# Side-chain swaps in a minibinder against antibiotic biosynthesis monooxygenase

The target is antibiotic biosynthesis monooxygenase from Gammaproteobacteria.

Target sequence: MSAPDTPLVFYVKLQVKPERVQDWLDALHTLVDRMADEPAFVSCDLHRDAQDPTLFTLYERWNEASVEDFLAHQSTDYRAAYDALLPELLQRPREPQVLELLQSWR

Starting binder: SKEAEILEKIPAYLKYLYRQLSPENLEKVLKKFERIFFEEGDPEKALKFLQRVAVKNFLMGGQYKFEDD

Computed backbone of the complex, before any changes:
């Protein structure tokens, strides 16, 4: 509803089990295809570490005023399905950070 | 009203935590929520408690462990 001046930004590290990388990529694509239709969604950039082929990061931007507000909207079935898979796909729990934009250069 | 807004928000966090927490941690969280909400009669404090649990669980990558004070 309210559009903040800057989006809420998450940086999420995911260490995927080597034998499950394609499974995780498939699950992530399914999730993000659904998230991309949500009104608050701004963007999600997926990267793989250049040296560790099992380390991935998500750079997410959302039009939400706070982490609390974001979490109030996270009870969708497709998120529950994705979250249920993560323990079998990841080497360890995902590592999110909430980021604050300080400056951009173009 | 403010109380009505607080009561309206609580179900979203309960639903989130029901899906995210282990049965053991969920039971402990719900007992503390009920104590704050019903025994202390403080819905705003109860909402803030649920919000803190939800945020902590999120930041720990879904590995929340209940800590009673």
């Amino acid at each position: 509803m309210s559009a903040p001046d800057t989006p809420l930004v998450f940086y999420v590290k995911l260490q995927v089990k080597p034998e499950r990388v394609q499974d995780w990529l498939d699950a992530l694509h399914t999730l993000v295809d659904r998230m991309a239709d949500e009104p608050a969604f701004v963007s999600c950039d997926l990267h793989r570490d250049a040296q560790d082929p099992t380390l991935f990061t998500l750079y997410e931007r959302w039009n939400e005023a706070s982490v609390e507000d974001f979490l109030a909207h996270q009870s969708t079935d497709y998120r529950a399905a994705y979250d249920a898979l993560l323990p079998e796909l990841l080497q360890r729990p995902r590592e999110p950070q909430v980021l604050e934009l300080l400056q951009s250069w173009r | 009203s403010k109380e009505a807004e607080i009561l309206e928000k609580i179900p979203a966090y309960l639903k989130y935590l029901y899906r995210q927490l282990s049965p053991e941690n969920l039971e402990k969280v719900l007992k503390k929520f009920e104590r704050i909400f019903f025994e202390e009669g403080d819905p705003e404090k109860a909402l803030k408690f649920l919000q803190r649990v939800a945020v902590k669980n999120f930041l720990m990558g879904g590995q929340y462990k209940f800590e009673d004070d």

All structures and outcomes here are computed predictions, not laboratory measurements.

## Round 1

The binder receives p.Ala12Ile, p.Val55Glu and p.Gln63Glu. Its Ala12 rests on target Ala72, Val55 on target Val67, Glu68 and Leu71, and Gln63 on target Pro93.

Predicted affinity falls sharply, and no reliable binding arrangement emerges. Burying an acid beside target Glu68 could be costly, although any of the swaps may contribute.

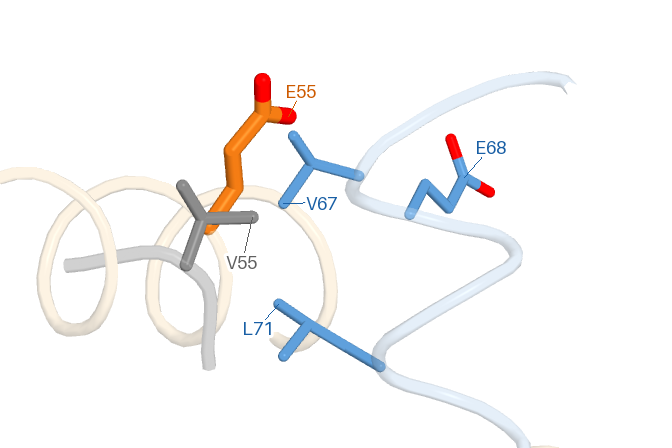
Binder p.Val55Glu near target Val67, Glu68 and Leu71, with the old side chain gray, the new one orange and the target blue. Each close-up shows one of several predicted models, with close polar atoms joined by dashes; the discussion ignores those that don't recur across predictions.

## Round 2

In p.Gln51Arg, a helix 3 glutamine lying against target Glu68 becomes positively charged.

The swap is expected to hurt. Arginine touches that glutamate without forming a salt bridge. Binder Lys9 pairs with target Asp69, but binder Tyr16 loses its backbone hydrogen bond to target Ser75. Nearby opposite charges apparently do not guarantee a gain.

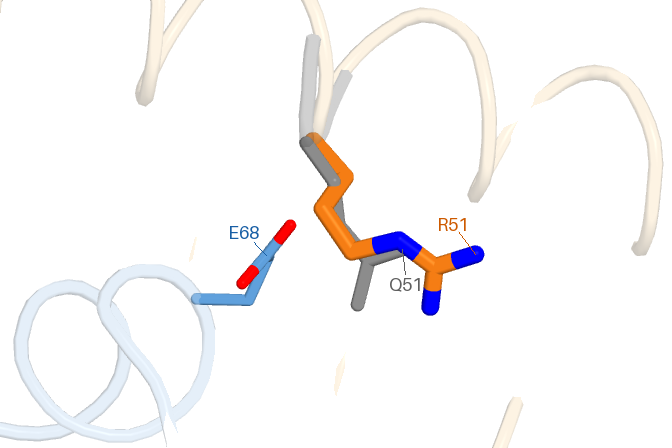
Binder p.Gln51Arg beside target Glu68.

## Round 3

Next come p.Ala12Glu, p.Val55His and p.Leu59Met. Binder Ala12 meets target Ala72, Val55 covers target Val67, Glu68 and Leu71, and Leu59 grazes target Pro96 and Val98.

The combination is predicted to destabilize the complex greatly. Binder His55 hydrogen-bonds to target Glu68 but leaves Leu71, while binder Glu12 and Met59 make only glancing contact. Poorer nonpolar packing may outweigh the new bond.

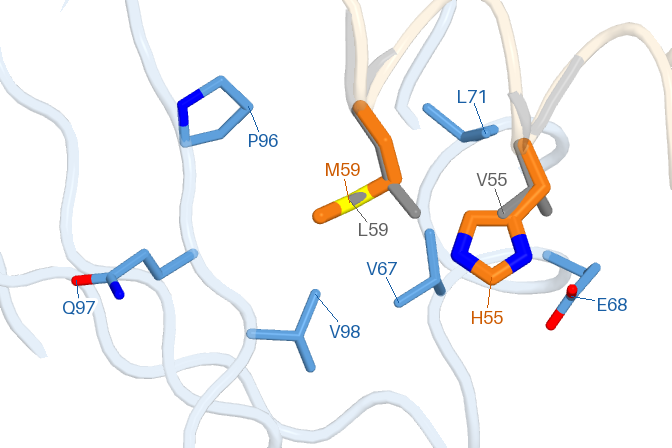
Binder p.Val55His and p.Leu59Met near target Val67, Glu68, Leu71, Pro96 and Val98.

## Round 4

The swap p.Lys15Arg keeps the charge of a helix 1 residue that leans on target Ser75.

Predicted affinity is essentially unchanged, and the lysine stays. Arginine only brushes the serine, suggesting that this contact matters little.

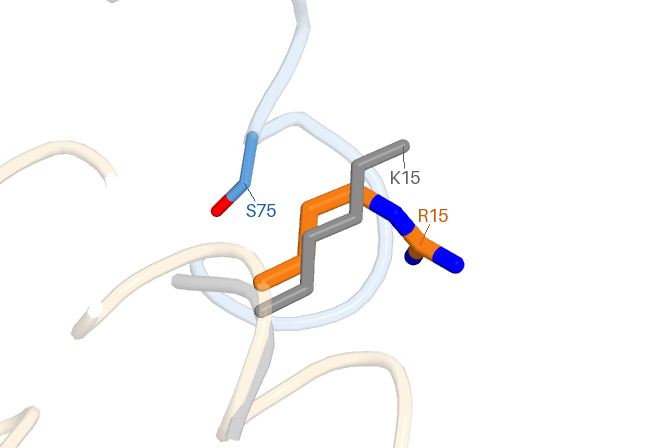
Binder p.Lys15Arg beside target Ser75.

## Round 5

Helix 3 takes p.Gln51Ala, p.Phe58Met and p.Met60Leu. Binder Gln51 contacts target Glu68, Phe58 nestles among target Phe10, Phe70, Leu71 and Pro96, and Met60 skims target Pro93.

These swaps are expected to hurt badly, and the binder cannot be placed with confidence. Flexible methionine may fill the hydrophobic site less well than a flat ring, but its effect is not isolated.

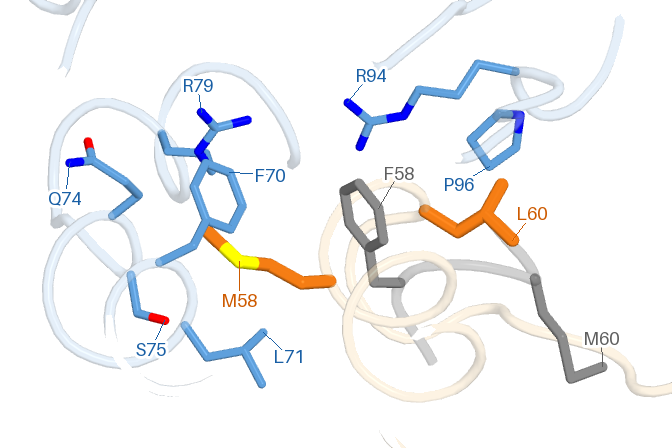
Binder p.Phe58Met and p.Met60Leu near target Phe70, Leu71, Arg94 and Pro96.

## Round 6

Here p.Gln51Leu changes the binder's contact with target Glu68, and p.Phe58Tyr adds a hydroxyl to the ring lying against target Phe10, Phe70, Leu71 and Pro96.

Predicted affinity falls steeply, with no dependable docking. The hydroxyl may lack room or a partner, and leucine may suit the acidic neighbor poorly.

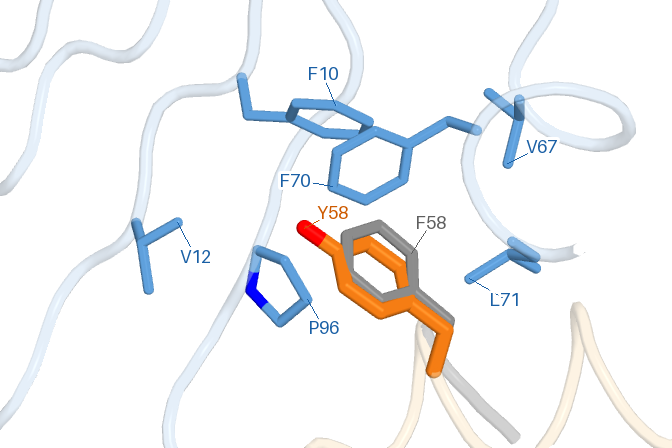
Binder p.Phe58Tyr among target Phe10, Phe70, Leu71 and Pro96.

## Round 7

This round combines p.Gln51Lys, opposite target Glu68, with p.Leu59Trp, where leucine just reaches target Pro96 and Val98.

The pair is predicted to destabilize the complex severely, leaving its geometry uncertain. Tryptophan may be too bulky, though the lysine could share responsibility.

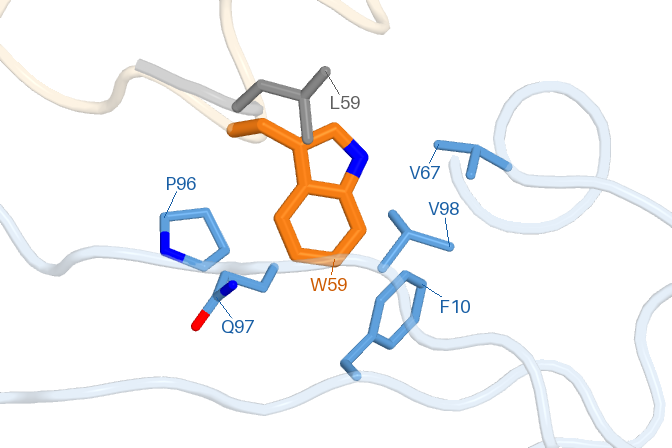
Binder p.Leu59Trp, overlaid on the earlier pose, near target Phe10, Pro96 and Val98.

## Round 8

The swaps are p.Arg19Tyr and p.Val55Ser. Binder Arg19 hydrogen-bonds to the backbone of target Ser75 and Thr76, forms a salt bridge with Asp77 and touches Ala80. Binder Val55 sits on target Val67, Glu68 and Leu71.

Predicted affinity falls. Binder Tyr19 retains only target Ala80, and binder Ser55 trades its packing for a hydrogen bond to target Glu68. The lost hydrophobic cover is a plausible cause, though the swaps cannot be separated.

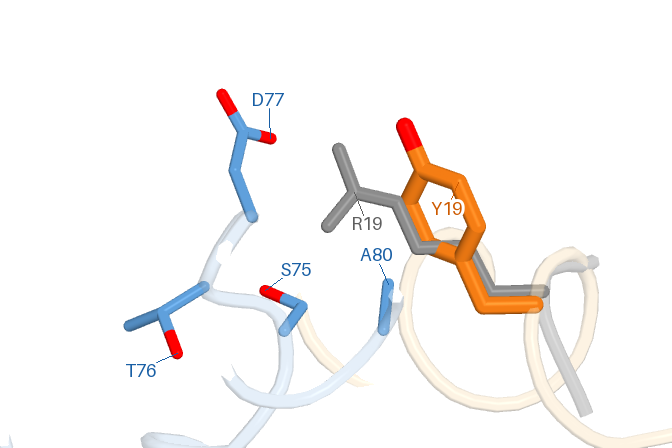
Binder p.Arg19Tyr near target Ser75, Thr76, Asp77 and Ala80.

## Round 9

On its own, p.Arg19Leu replaces the arginine that engages target Ser75, Thr76, Asp77 and Ala80.

The swap is expected to help, and this becomes the best design so far. Leucine keeps only the Ala80 contact, while binder Tyr16, Gln20 and Phe58 gain packing against target Ser75, Asp83 and Val67, respectively. Arginine's polar bonds may not repay the cost of immobilizing and desolvating it.

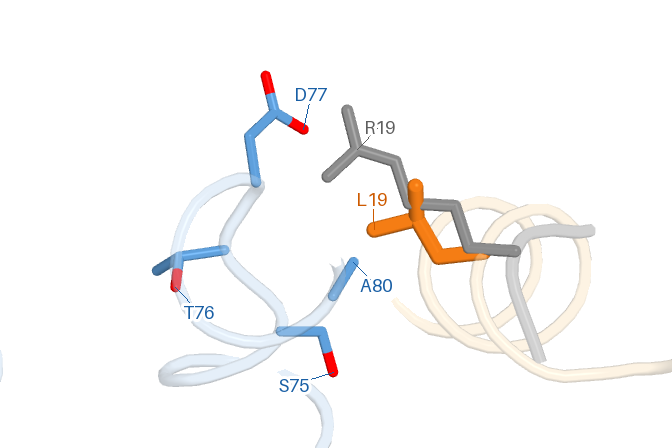
Binder p.Arg19Leu near target Ser75, Thr76, Asp77 and Ala80.

## Round 10

The Leu19 design receives p.Lys15Arg, p.Leu59Phe and p.Gly61Ala. Binder Lys15 now hydrogen-bonds to the target Ser75 backbone. Leu59 grazes target Pro96 and Val98, and loop residue Gly61 skims target Pro93, Arg94 and Pro96.

Predicted affinity falls a long way, and the binder docks differently. Its Phe59 settles on target Phe10, Val12, Phe70 and Pro96, its Ala61 meets target Asp83, and its Arg15 disengages. The added ring may compete for the site that binder Phe58 occupied.

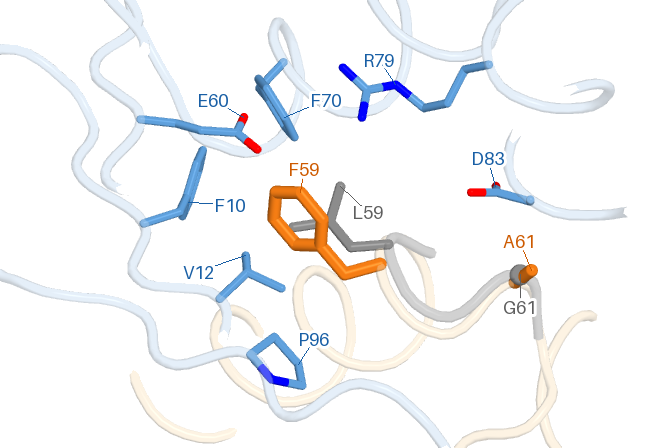
Binder p.Leu59Phe and p.Gly61Ala near target Phe10, Phe70, Asp83 and Pro96, with the old binder overlaid on the new pose.

## Round 11

In the binder's tail, p.Lys65Glu and p.Asp68Glu alter residues with no lasting target contact.

Together they are predicted to stabilize the complex, and both join Leu19 in the best design so far. Neither glutamate contacts the target steadily, so the interface offers no explanation.

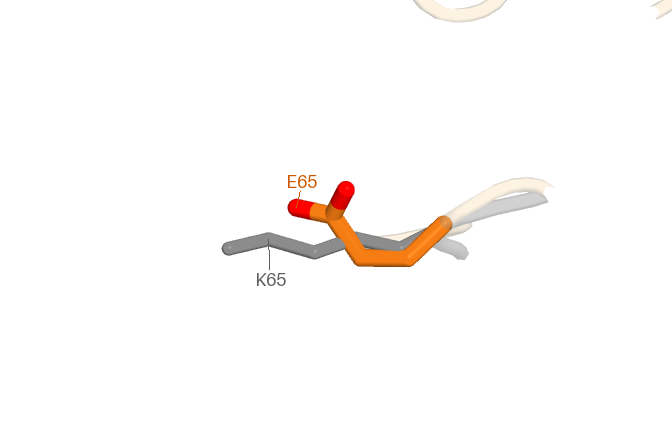
Binder p.Lys65Glu, with no target residue close enough to draw.

## Round 12

This round brings p.Lys15Arg, p.Tyr16Leu and p.Ala54Ile. Binder Lys15 bonds to the target Ser75 backbone, Tyr16 lies on target Leu71 and Ser75, and Ala54 hardly reaches target Leu71.

The set is expected to hurt. Binder Leu16 and Ile54 both meet target Leu71, but binder Arg15 loses the hydrogen bond, as does binder Gln20 with target Asp83. Binder Phe58 also leaves target Val67. Reshaped packing may disturb the neighboring contacts.

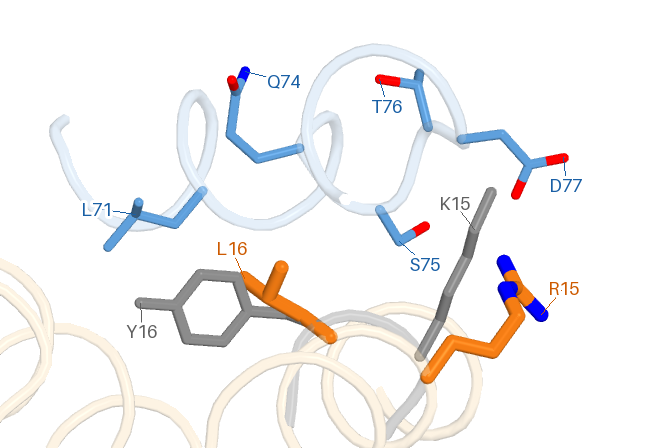
Binder p.Tyr16Leu and p.Lys15Arg near target Leu71, Gln74 and Ser75.

## Round 13

The swaps are p.Tyr13Leu, p.Lys15Tyr and p.Gln63Met. Binder Tyr13 rests on target Glu68 and Ala72 and hydrogen-bonds to the Glu68 backbone. Lys15 bonds to the target Ser75 backbone, and Gln63 touches target Pro93.

Predicted affinity falls heavily. The replacements still touch target Ala72, Ser75 and Pro93, respectively, but those hydrogen bonds disappear. Losing the charge at binder position 15 may matter, though no swap is isolated.

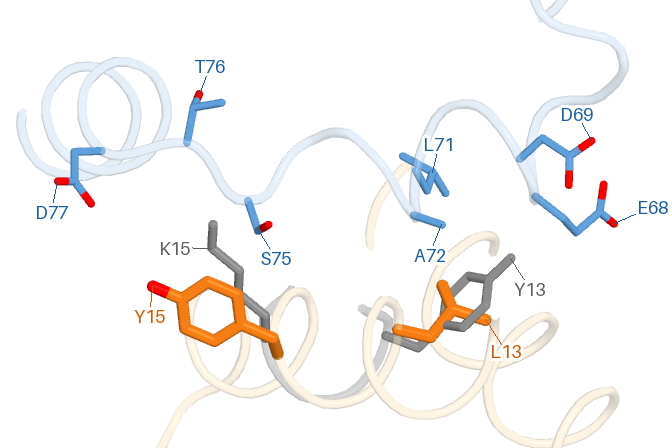
Binder p.Tyr13Leu and p.Lys15Tyr near target Glu68, Ala72 and Ser75.

## Round 14

Now p.Lys15Arg accompanies p.Ala54Ser and p.Leu59Gln. The old binder residues, respectively, bond to the target Ser75 backbone, graze Leu71, and brush Pro96 and Val98.

The trio is predicted to destabilize the complex greatly. The binder shifts: its Arg15 forms a salt bridge with target Asp83, and its Gln59 meets target Val67. Binder Ala12 leaves target Ala72, and binder Tyr13 leaves target Glu68. A more polar helix 3 may hold the original placement less well.

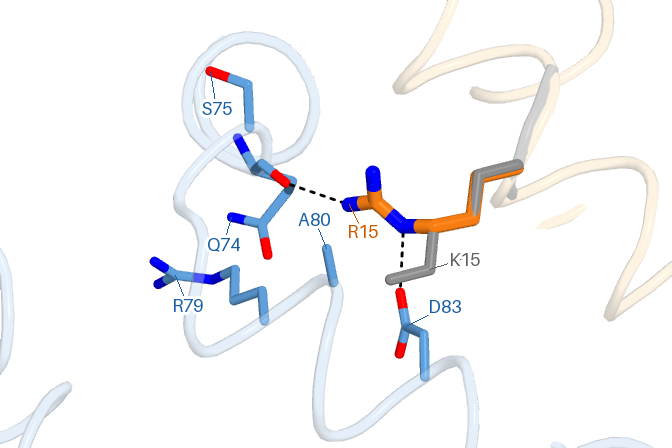
Binder p.Lys15Arg near target Gln74, Ala80 and Asp83, with the old binder overlaid on the new pose.

## Round 15

The lone swap p.Ala12Gly removes the helix 1 methyl group that rests on target Ala72.

It is expected to hurt considerably. Glycine only skims target Leu71 and Ala72. With these neighboring binder residues, the methyl may be needed for packing or helix stability.

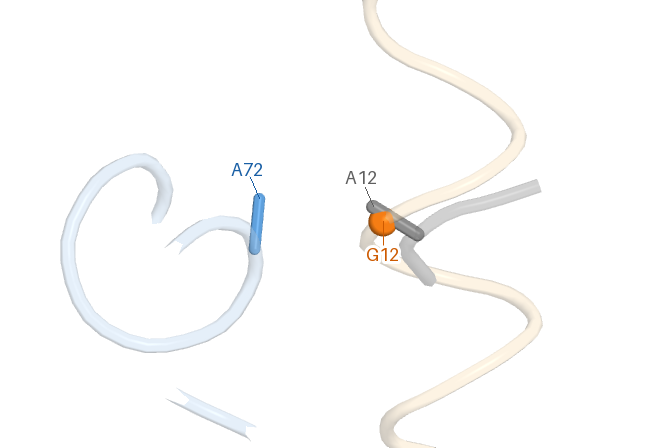
Binder p.Ala12Gly opposite target Ala72.

## Round 16

This variant carries p.Ala12Ile, p.Tyr16Asn and p.Leu59Phe. Binder Ala12 meets target Ala72, Tyr16 covers target Leu71 and Ser75, and Leu59 grazes target Pro96 and Val98.

Predicted affinity falls sharply. The binder is repositioned, with its Ile12 and Asn16 disengaged and its Phe59 on target Phe10, Arg94 and Pro96. Weaker helix 1 packing and a competing ring could both contribute.

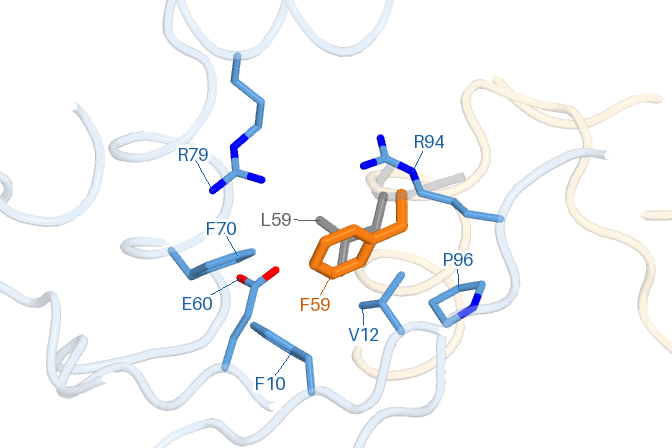
Binder p.Leu59Phe near target Phe10, Arg94 and Pro96, with the old binder overlaid on the new pose.

## Round 17

With p.Tyr13Thr, the binder gives up the ring that touches target Glu68 and Ala72 and bonds to the Glu68 backbone.

Predicted affinity holds about level, so tyrosine is retained. Threonine scarcely reaches target Ala72, while binder Lys9 gains a salt bridge with target Asp69. The ring appears dispensable, perhaps because that bridge compensates.

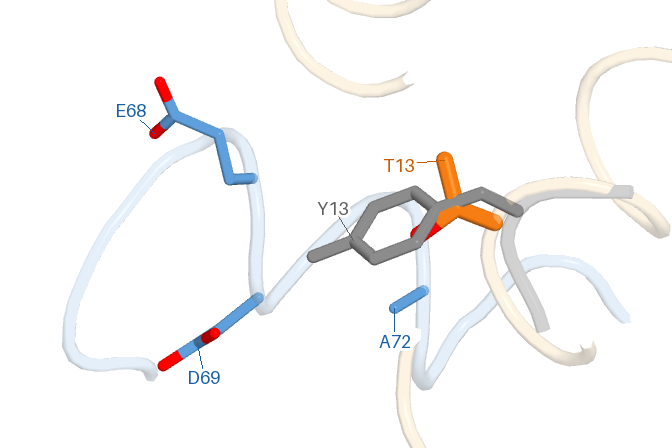
Binder p.Tyr13Thr near target Glu68, Asp69 and Ala72.

## Round 18

Here p.Gln20Arg replaces a residue hydrogen-bonded to target Asp83, and p.Leu59Phe enlarges one that brushes target Pro96 and Val98.

The pair is expected to hurt badly. Binder Arg20 finds no stable partner, and binder Phe59 lands on target Phe10, Val12, Arg94 and Pro96. Every variant with this phenylalanine docks differently, implicating it without isolating it.

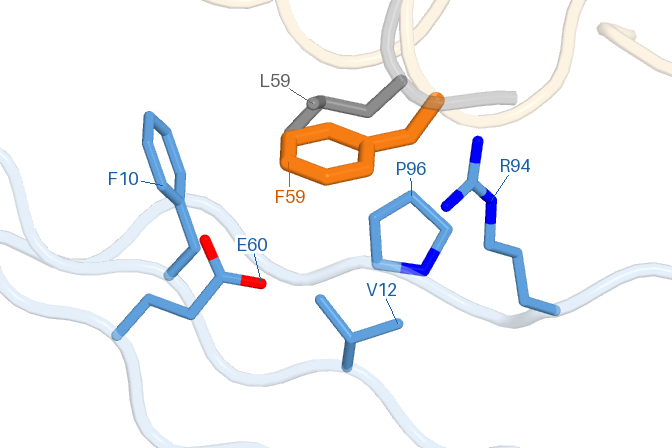
Binder p.Leu59Phe near target Phe10, Val12, Arg94 and Pro96, with the old binder overlaid on the new pose.

## Round 19

Helix 1 takes p.Ala12Gly, p.Tyr13Thr and p.Leu19Gln. Binder Ala12 touches target Ala72, Tyr13 engages target Glu68 and Ala72, and Leu19 rests on target Ala80.

Predicted affinity rises, and all three swaps are kept. Binder Gly12 and Thr13 make only light contact. Binder Gln19 touches target Ser75 and Ala80 and takes over the Ser75 backbone hydrogen bond from binder Lys15, which now pairs with target Asp77. Binder Lys9 pairs with target Asp69.

Alone, the glycine was unfavorable and the threonine neutral. Together they may let the helix settle differently, or the glutamine may outweigh their cost.

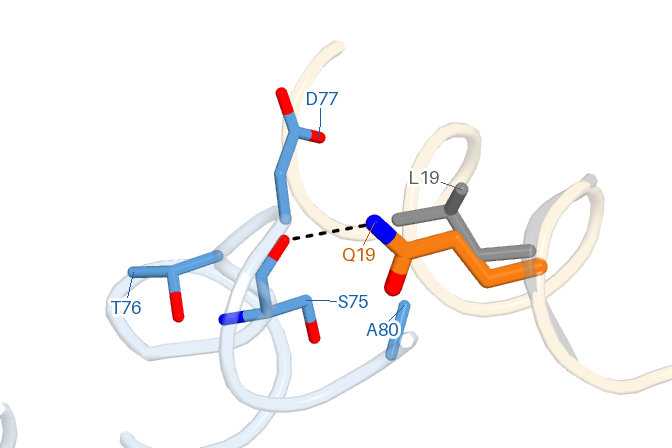
Binder p.Leu19Gln near target Ser75, Thr76, Asp77 and Ala80.

## The resulting design

The round 19 design is the best overall, with a confidently modelled interface and predicted affinity far above the start. It carries p.Ala12Gly, p.Tyr13Thr, p.Arg19Gln, p.Lys65Glu and p.Asp68Glu.

Final binder: SKEAEILEKIPGTLKYLYQQLSPENLEKVLKKFERIFFEEGDPEKALKFLQRVAVKNFLMGGQYEFEED

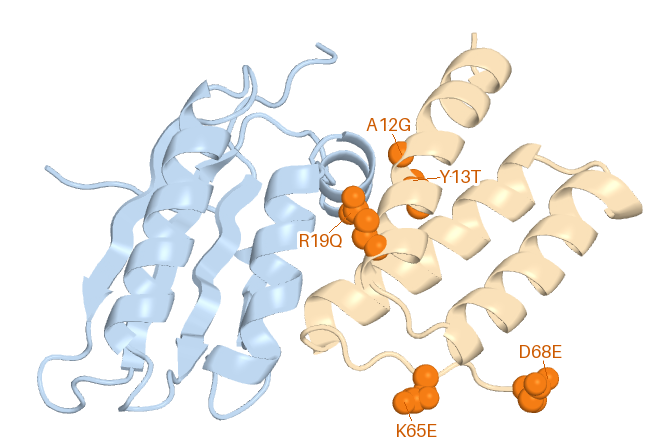
The final complex, with the target pale blue, the binder pale orange and the changed side chains as orange spheres.

## What this target wants from a binder

The predictions favor a hydrophobic center: binder Phe58 against target Phe10, Val67, Leu71 and Pro96, a compact Val55 against target Val67 and Glu68, and an aromatic Tyr16 over target Leu71 and Ser75. Every variant replacing these fares worse, although each also contains other swaps.

Around that center, they favor binder lysines at 9 and 15 facing target Asp69 and Asp77, and glutamines at 20, 51 and 63 facing target Asp83, Glu68 and Pro93. Binder position 19, beside target Ala80, does better with leucine or, in the final combination, glutamine than with arginine. Position 12 is best kept small, with glycine favored only alongside Thr13 and Gln19. The tail glutamates are favored for reasons the contacts do not reveal.

The predictions discourage polar side chains at binder position 55, replacements for Leu59 (especially aromatic ones), and positive charges added at 20 or 51 merely because a target acid lies nearby.